User: The target is the bacterial CRISPR type III-B protein Cmr5: MTHPTLEQQRAQNAWDVSANYDKELVNIAKGLPALIMNSGLMQVLAFCHDKGGKHEKVATDLRQWLSTRRIGELNNADFNAVMQALLNAKPHDYQRINAEAFAWLKWLRQMAAARVKQ
The starting minibinder has 66 residues: SAEEEEEARADRILEALFDLVLKHMGGGLYAEFAAHYVALDKVSKNGTQEELRALMTRLERVIAAD

The two are predicted to dock like this:
Amino acid sequence: MTHPTLEQQRAQNAWDVSANYDKELVNIAKGLPALIMNSGLMQVLAFCHDKGGKHEKVATDLRQWLSTRRIGELNNADFNAVMQALLNAKPHDYQRINAEAFAWLKWLRQMAAARVKQ
Amino acid sequence: SAEEEEEARADRILEALFDLVLKHMGGGLYAEFAAHYVALDKVSKNGTQEELRALMTRLERVIAAD
Repeated sequence: MTHPTLEQQRAQNAWDVSANYDKELVNIAKGLPALIMNSGLMQVLAFCHDKGGKHEKVATDLRQWLSTRRIGELNNADFNAVMQALLNAKPHDYQRINAEAFAWLKWLRQMAAARVKQ
Repeated sequence: SAEEEEEARADRILEALFDLVLKHMGGGLYAEFAAHYVALDKVSKNGTQEELRALMTRLERVIAAD
């Protein structure tokens, strides 16, 4: 019986959600890690939500992945639910959510870039 | 081409820095490696070739020391 590793699950999800990413969505995805490193996960999610459009599309894909991991209260991809879960997170869970976001974004930026260069 | 080789070099360094950010998440070295990642990302987009080459050389040494 074969079960995918967490790395395989992250990569598969990133591959699936990026299937129809255009060049602008790819550029947004490639830039998110640096933005999060610079401003923090909550601020970046809020920025993307306020801006809407393609920024919100990528941020929604990130929230949907994070909700599958069920860390702390983060089990719902809705923007308000994710923000509340992050506000309520204990330090250890907040760090785990951040680590998960980066681990997934590593795959997303690589997968999205590979698909558009076709 | 030389441009493609420099892009590949920058990509390899960004990848290594990303891995170090993940490794040190929650620790005292996170801020250092995150700052390195942000700097290379910014210089690769907006810097001169001289700035990029100098930064890449320095960061390769930082990565090798860790």
Where do they meet?

Expert: On a helical face of Cmr5. The binder's first helix and following loop cover a patch around target Phe102, with salt bridges to target Lys106 and Arg109. Its second helix rests on target Ala34 and Met37. All structures and effects on binding here are computed predictions, not measurements.

User: Binder Glu15, in the first helix, forms a salt bridge with target Arg109 and a hydrogen bond with Gln110. What does E15W do?

Expert: It ranks about the same, so the start remains the reference, the best design so far, on which each trial builds. Tryptophan lies against target Lys106, Trp107 and Gln110, while binder Asp11 picks up Arg109, perhaps compensating.

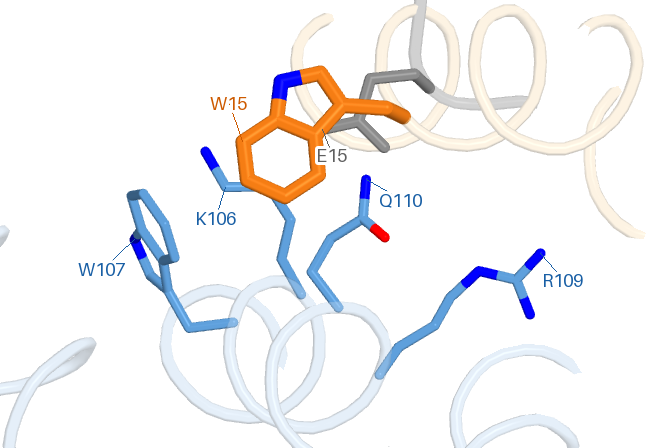
E15W beside target Lys106, Trp107, Arg109 and Gln110, with the old side chain gray, the new orange and the target's residues blue. Throughout, dashed lines are the polar contacts of just the one model drawn; the text follows the consensus of the predictions, so the two can differ.

User: Binder Ala34, in the second helix, touches target Met37. What about A34M?

Expert: It ranks far worse and is dropped. No reliable complex emerges, possibly because methionine lacks room.

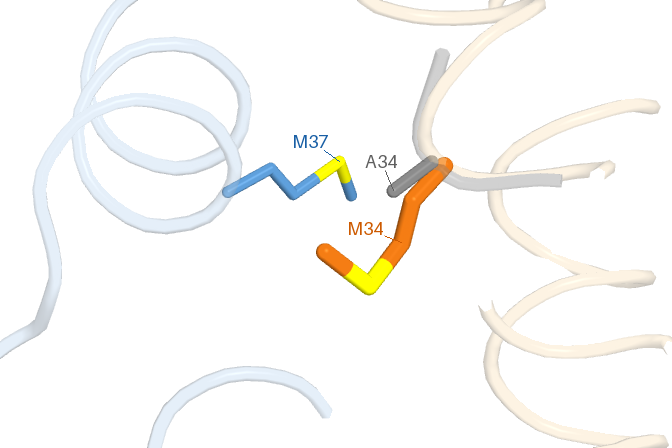
A34M beside target Met37.

User: And A34M with D41M, where binder Asp41, further along that helix, grazes target Ala34?

Expert: The pair is far inferior by the score. The binder's placement is again uncertain, so the second mutation offers no rescue.

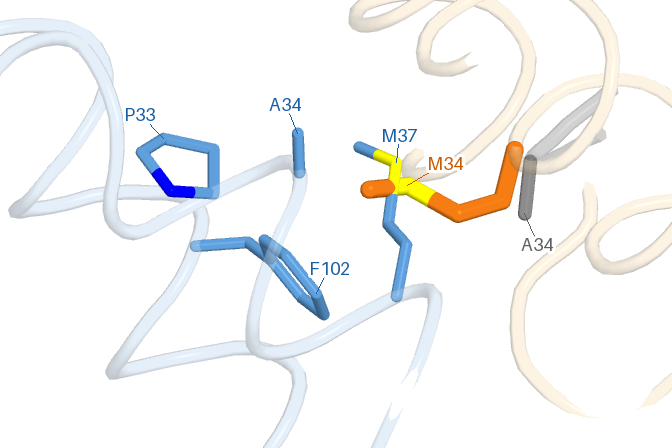
A34M, laid onto the reference pose, with target Pro33, Ala34, Met37 and Phe102.

User: Binder Tyr37, also in the second helix, covers target Ala34 and Met37. How does Y37I fare?

Expert: It is predicted to weaken binding greatly, with no dependable pose. The shorter, branched side chain probably cannot replace the ring's broad surface.

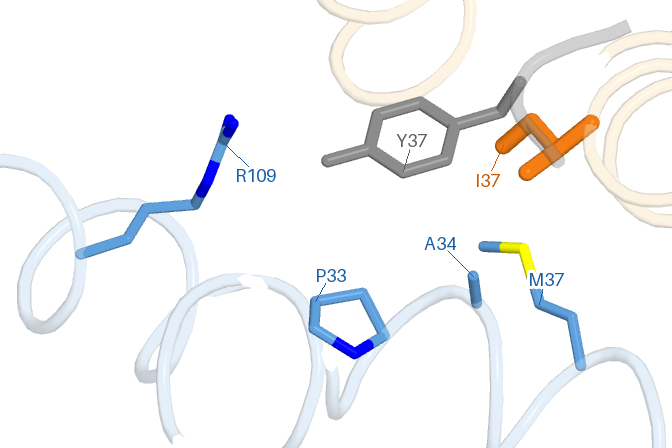
Y37I with target Pro33, Ala34, Met37 and Arg109.

User: Met25, in the binder's loop, touches target Asn98, Ala99 and Phe102. What of M25I?

Expert: The modelled interaction gets stronger, and this becomes the reference. Ile25 keeps target Ala99 and Phe102, and binder Leu22 now reaches Ala99 too. A less flexible hydrophobic side chain may settle the loop.

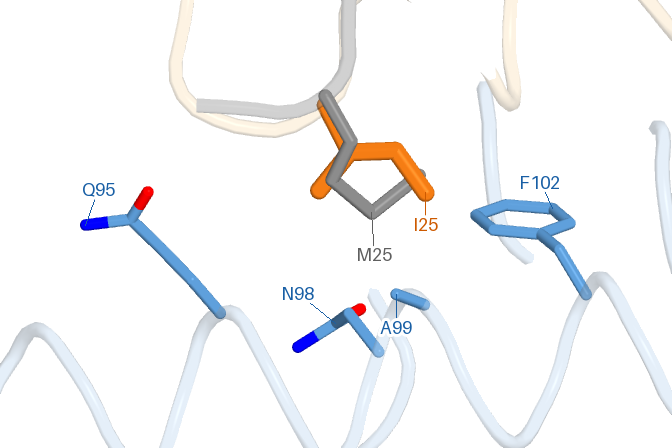
M25I with target Gln95, Asn98, Ala99 and Phe102.

User: Binder Val21, in the first helix, meets target Met37. What happens with V21W?

Expert: It ranks far worse. The binder cannot be placed reliably, suggesting that the indole is too bulky.

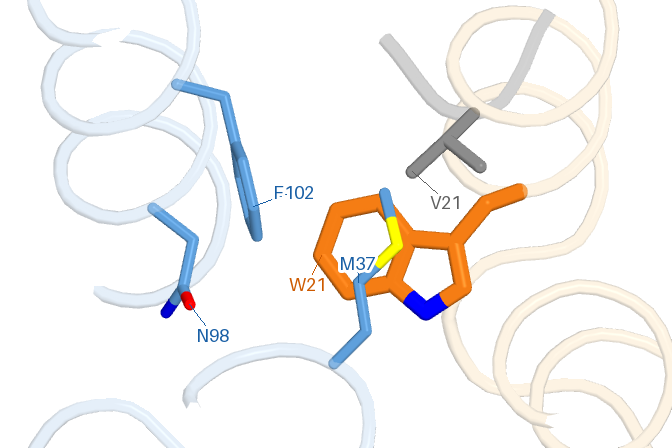
V21W with target Met37, Asn98 and Phe102.

User: And V21F at that same contact?

Expert: The modelled interaction gets much weaker, so valine stays. Phe21 touches target Met37 and Phe102, but binder Ile25 loses Phe102 and binder Leu22 loses target Ala99. The ring seems to displace its neighbours.

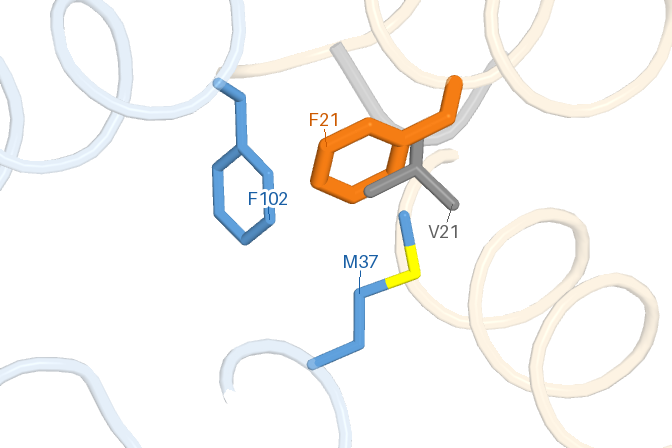
V21F with target Met37 and Phe102.

User: Back at binder Ala34, against target Met37, what does A34K do?

Expert: It is far inferior by the score. Lysine still touches Met37, but binder Leu22 loses target Ala99 and Ala103, and binder Ile25 loses target Phe102. As with methionine, a long side chain may pry the surfaces apart.

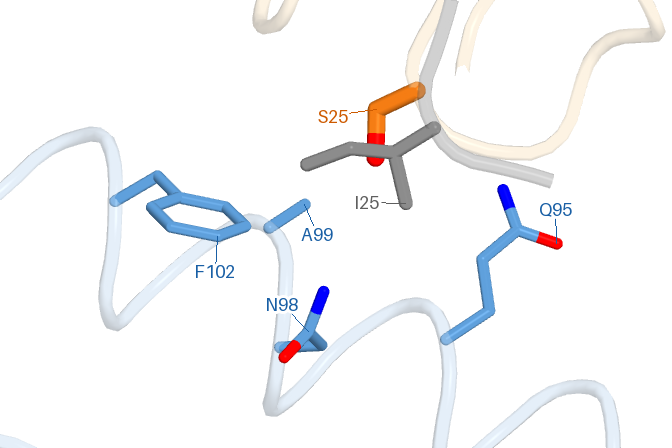
A34K beside target Met37.

User: Binder Ile25 rests on target Ala99 and Phe102. What about I25S?

Expert: Binding is predicted to weaken sharply. Serine only brushes Ala99, and although binder Tyr30 reaches Phe102, that apparently cannot replace the lost hydrophobic packing.

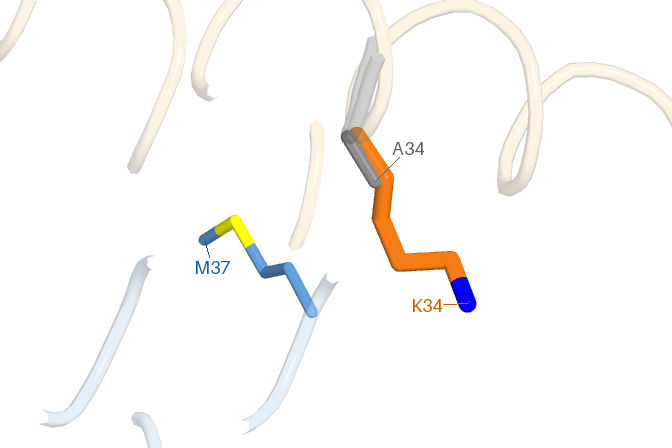
I25S with target Gln95, Asn98, Ala99 and Phe102.

User: How does E15Q fare, given binder Glu15's links to target Arg109 and Gln110?

Expert: The ranking is essentially unchanged, and the reference stands. Glutamine keeps the hydrogen bond to Gln110, and binder Asp11 again pairs with Arg109, so the charge at 15 appears dispensable.

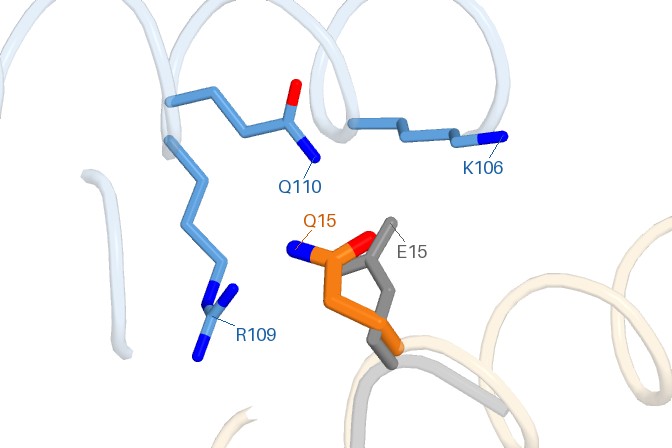
E15Q with target Lys106, Arg109 and Gln110.

User: And E15P, replacing the same glutamate?

Expert: That ranks far worse. Proline makes no lasting target contact and, lacking a backbone amide hydrogen, probably disrupts the first helix.

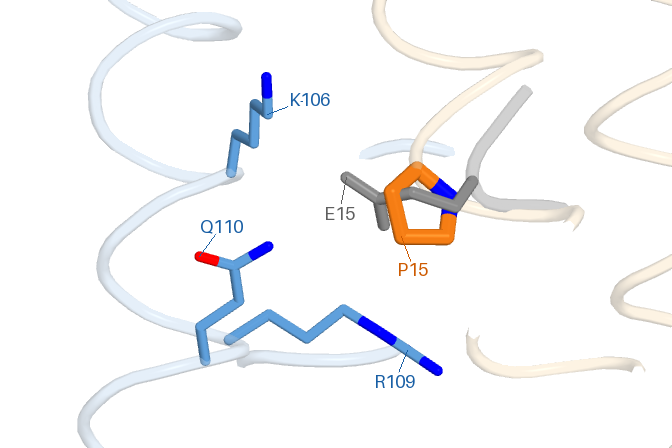
E15P with target Lys106, Arg109 and Gln110.

User: What does I25K do where the binder's loop meets target Ala99 and Phe102?

Expert: The modelled interaction gets much weaker, and no trustworthy pose remains. Burying a charge on this largely nonpolar patch is probably costly.

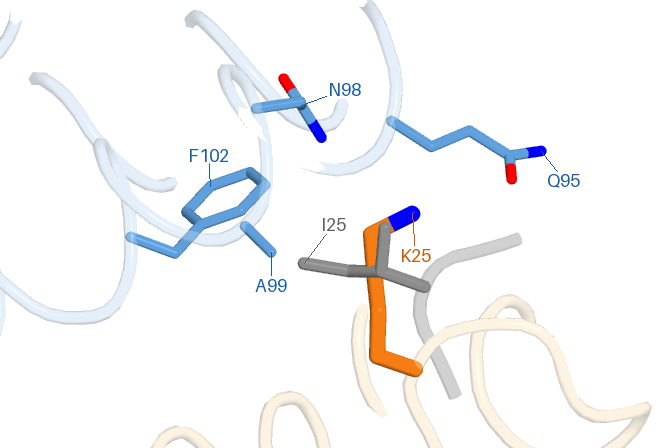
I25K with target Gln95, Asn98, Ala99 and Phe102.

User: What about E15F with Y37R? Binder Glu15 engages target Arg109 and Gln110, and binder Tyr37 covers target Ala34 and Met37.

Expert: Together they rank far worse, without a reliable complex. Since position 15 tolerates tryptophan, losing the tyrosine is the likelier cause, though this trial cannot separate them.

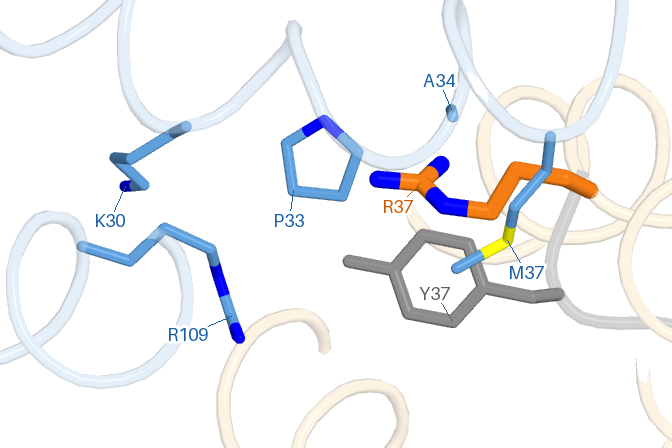
Y37R, laid onto the reference pose, with target Pro33, Ala34, Met37 and Arg109.

User: And E15D with L22I? Binder Glu15 has those same partners, while binder Leu22, in the first helix, touches target Ala99 and Ala103.

Expert: This pair is predicted to strengthen binding, and both mutations enter the reference. Asp15 keeps both polar links, and Ile22 shifts onto target Phe102. Binder Asp11, Phe18 and Tyr37 gain target Arg109, Leu105 and Pro33, respectively. The helices may seat more snugly, but neither mutation can be credited alone.

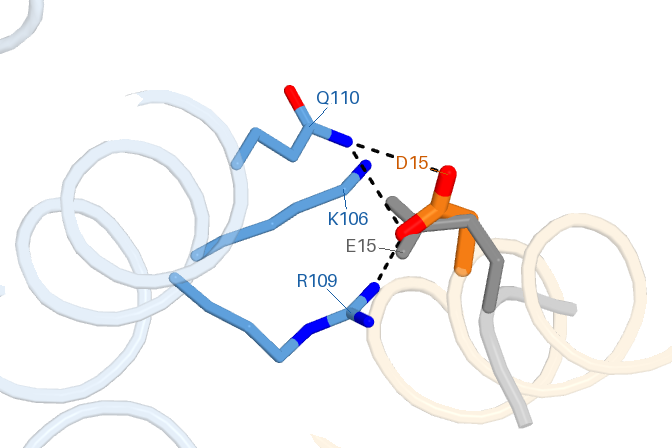
E15D with target Lys106, Arg109 and Gln110.

User: Binder Leu14, in the first helix, grazes target Arg109, and binder Val38, in the second, touches target Ala34 and Met37. What do L14F and V38L do together?

Expert: They rank worse and are dropped. Phe14 still only grazes Arg109, while Leu38 adds target Asn38. These contacts do not explain the decline.

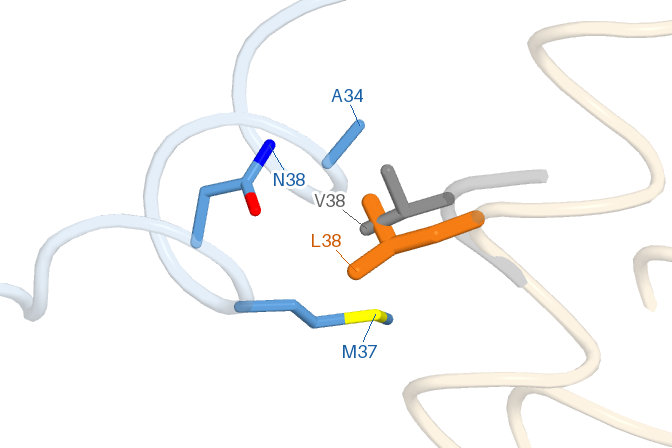
V38L with target Ala34, Met37 and Asn38.

User: In the binder's first helix, Asp11 and Asp15 both pair with target Arg109, and Asp15 also bonds to target Gln110. What of D11P with D15L?

Expert: The result is far inferior by the score, and its pose is uncertain. Removing both acids may leave Arg109 unpartnered, and proline may also distort the helix.

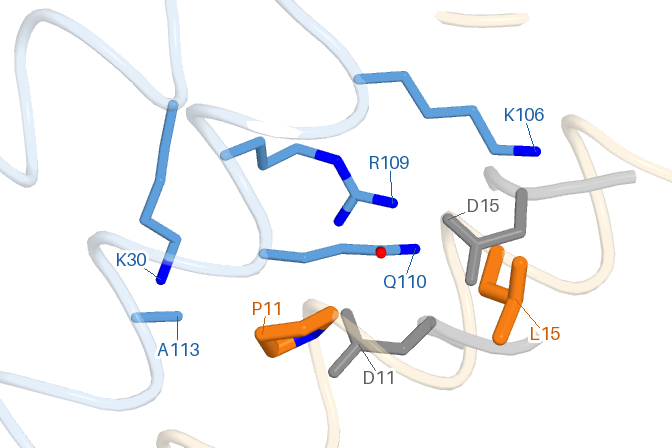
D11P and D15L, laid onto the reference pose, with target Lys106, Arg109 and Gln110.

User: Binder Phe18, in the first helix, contacts target Pro33, Met37, Phe102, Leu105 and Lys106. How does F18Y do?

Expert: Predicted binding hardly changes, so it is not adopted. Tyrosine hydrogen-bonds to the backbone of target Phe102 and Lys106, but binder Asp11 loses its salt bridge to target Arg109. Gains and losses may cancel.

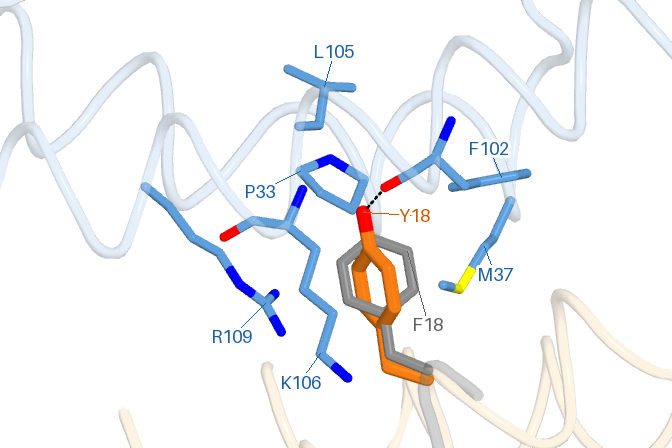
F18Y with target Pro33, Met37, Phe102, Lys106 and Arg109.

User: And F18L, replacing that same ring?

Expert: It is superior by the score and becomes the reference. Leu18 touches only target Phe102 and Lys106, but binder Val21 gains Phe102 and binder Ile22 gains target Ala103. The smaller side chain may let its neighbours close in.

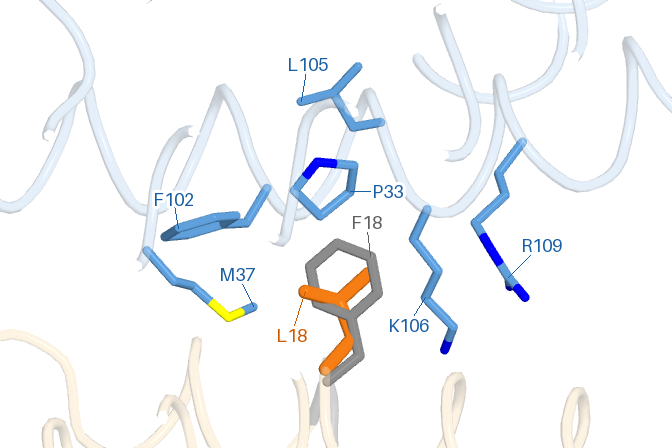
F18L with target Pro33, Met37, Phe102, Leu105 and Lys106.

User: Binder Ile25 now touches target Gln95, Asn98, Ala99 and Phe102, and binder Tyr30, in the second helix, skims target Met37 and Phe102. What about I25S with Y30G?

Expert: They are predicted to weaken binding greatly. Ser25 only brushes Gln95 and Ala99, and Gly30 holds no consistent contact. Given how I25S fares alone, lost loop packing could be explanation enough.

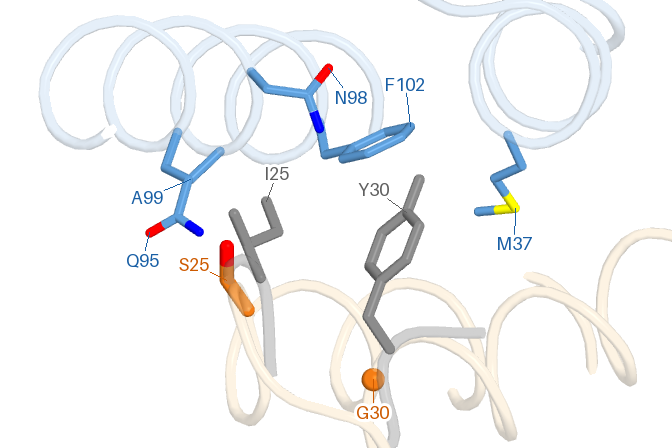
I25S and Y30G with target Met37, Gln95, Asn98, Ala99 and Phe102.

User: Which design is best overall?

Expert: The one carrying E15D, F18L, L22I and M25I, which ranks far better than the start and has a confidently predicted interface: SAEEEEEARADRILDALLDLVIKHIGGGLYAEFAAHYVALDKVSKNGTQEELRALMTRLERVIAAD

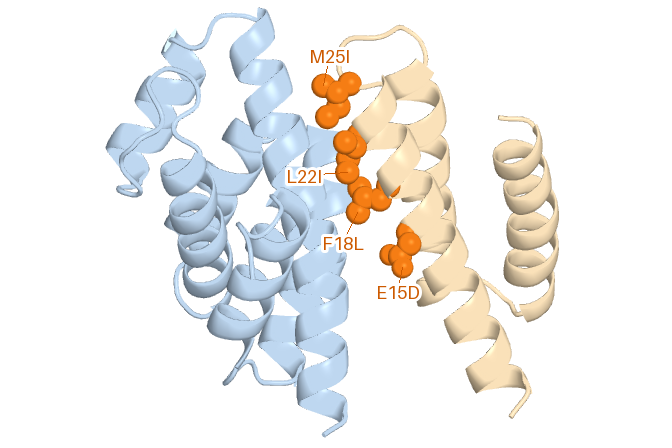
The final complex, with the target pale blue, the binder pale orange and side chains that differ from the start as orange spheres.

User: What does this target want from a binder?

Expert: The predictions favor moderately sized aliphatic side chains around target Phe102, supplied by binder Leu18, Val21, Ile22 and Ile25. Against target Met37, they favor a small residue at binder position 34, with the ring of binder Tyr37 and the compact Val38 alongside. Binder acids at 11, 15 and 19 complement target Arg109 and Lys106, although position 15 also accepts glutamine or tryptophan, and position 19 is untested.

They disfavor bulky rings at binder position 21, long side chains at 34, replacing the tyrosine at 37, small polar or charged residues at 25, and proline in the first helix. A side chain that lets its neighbours pack appears more valuable than one that simply touches more of the target.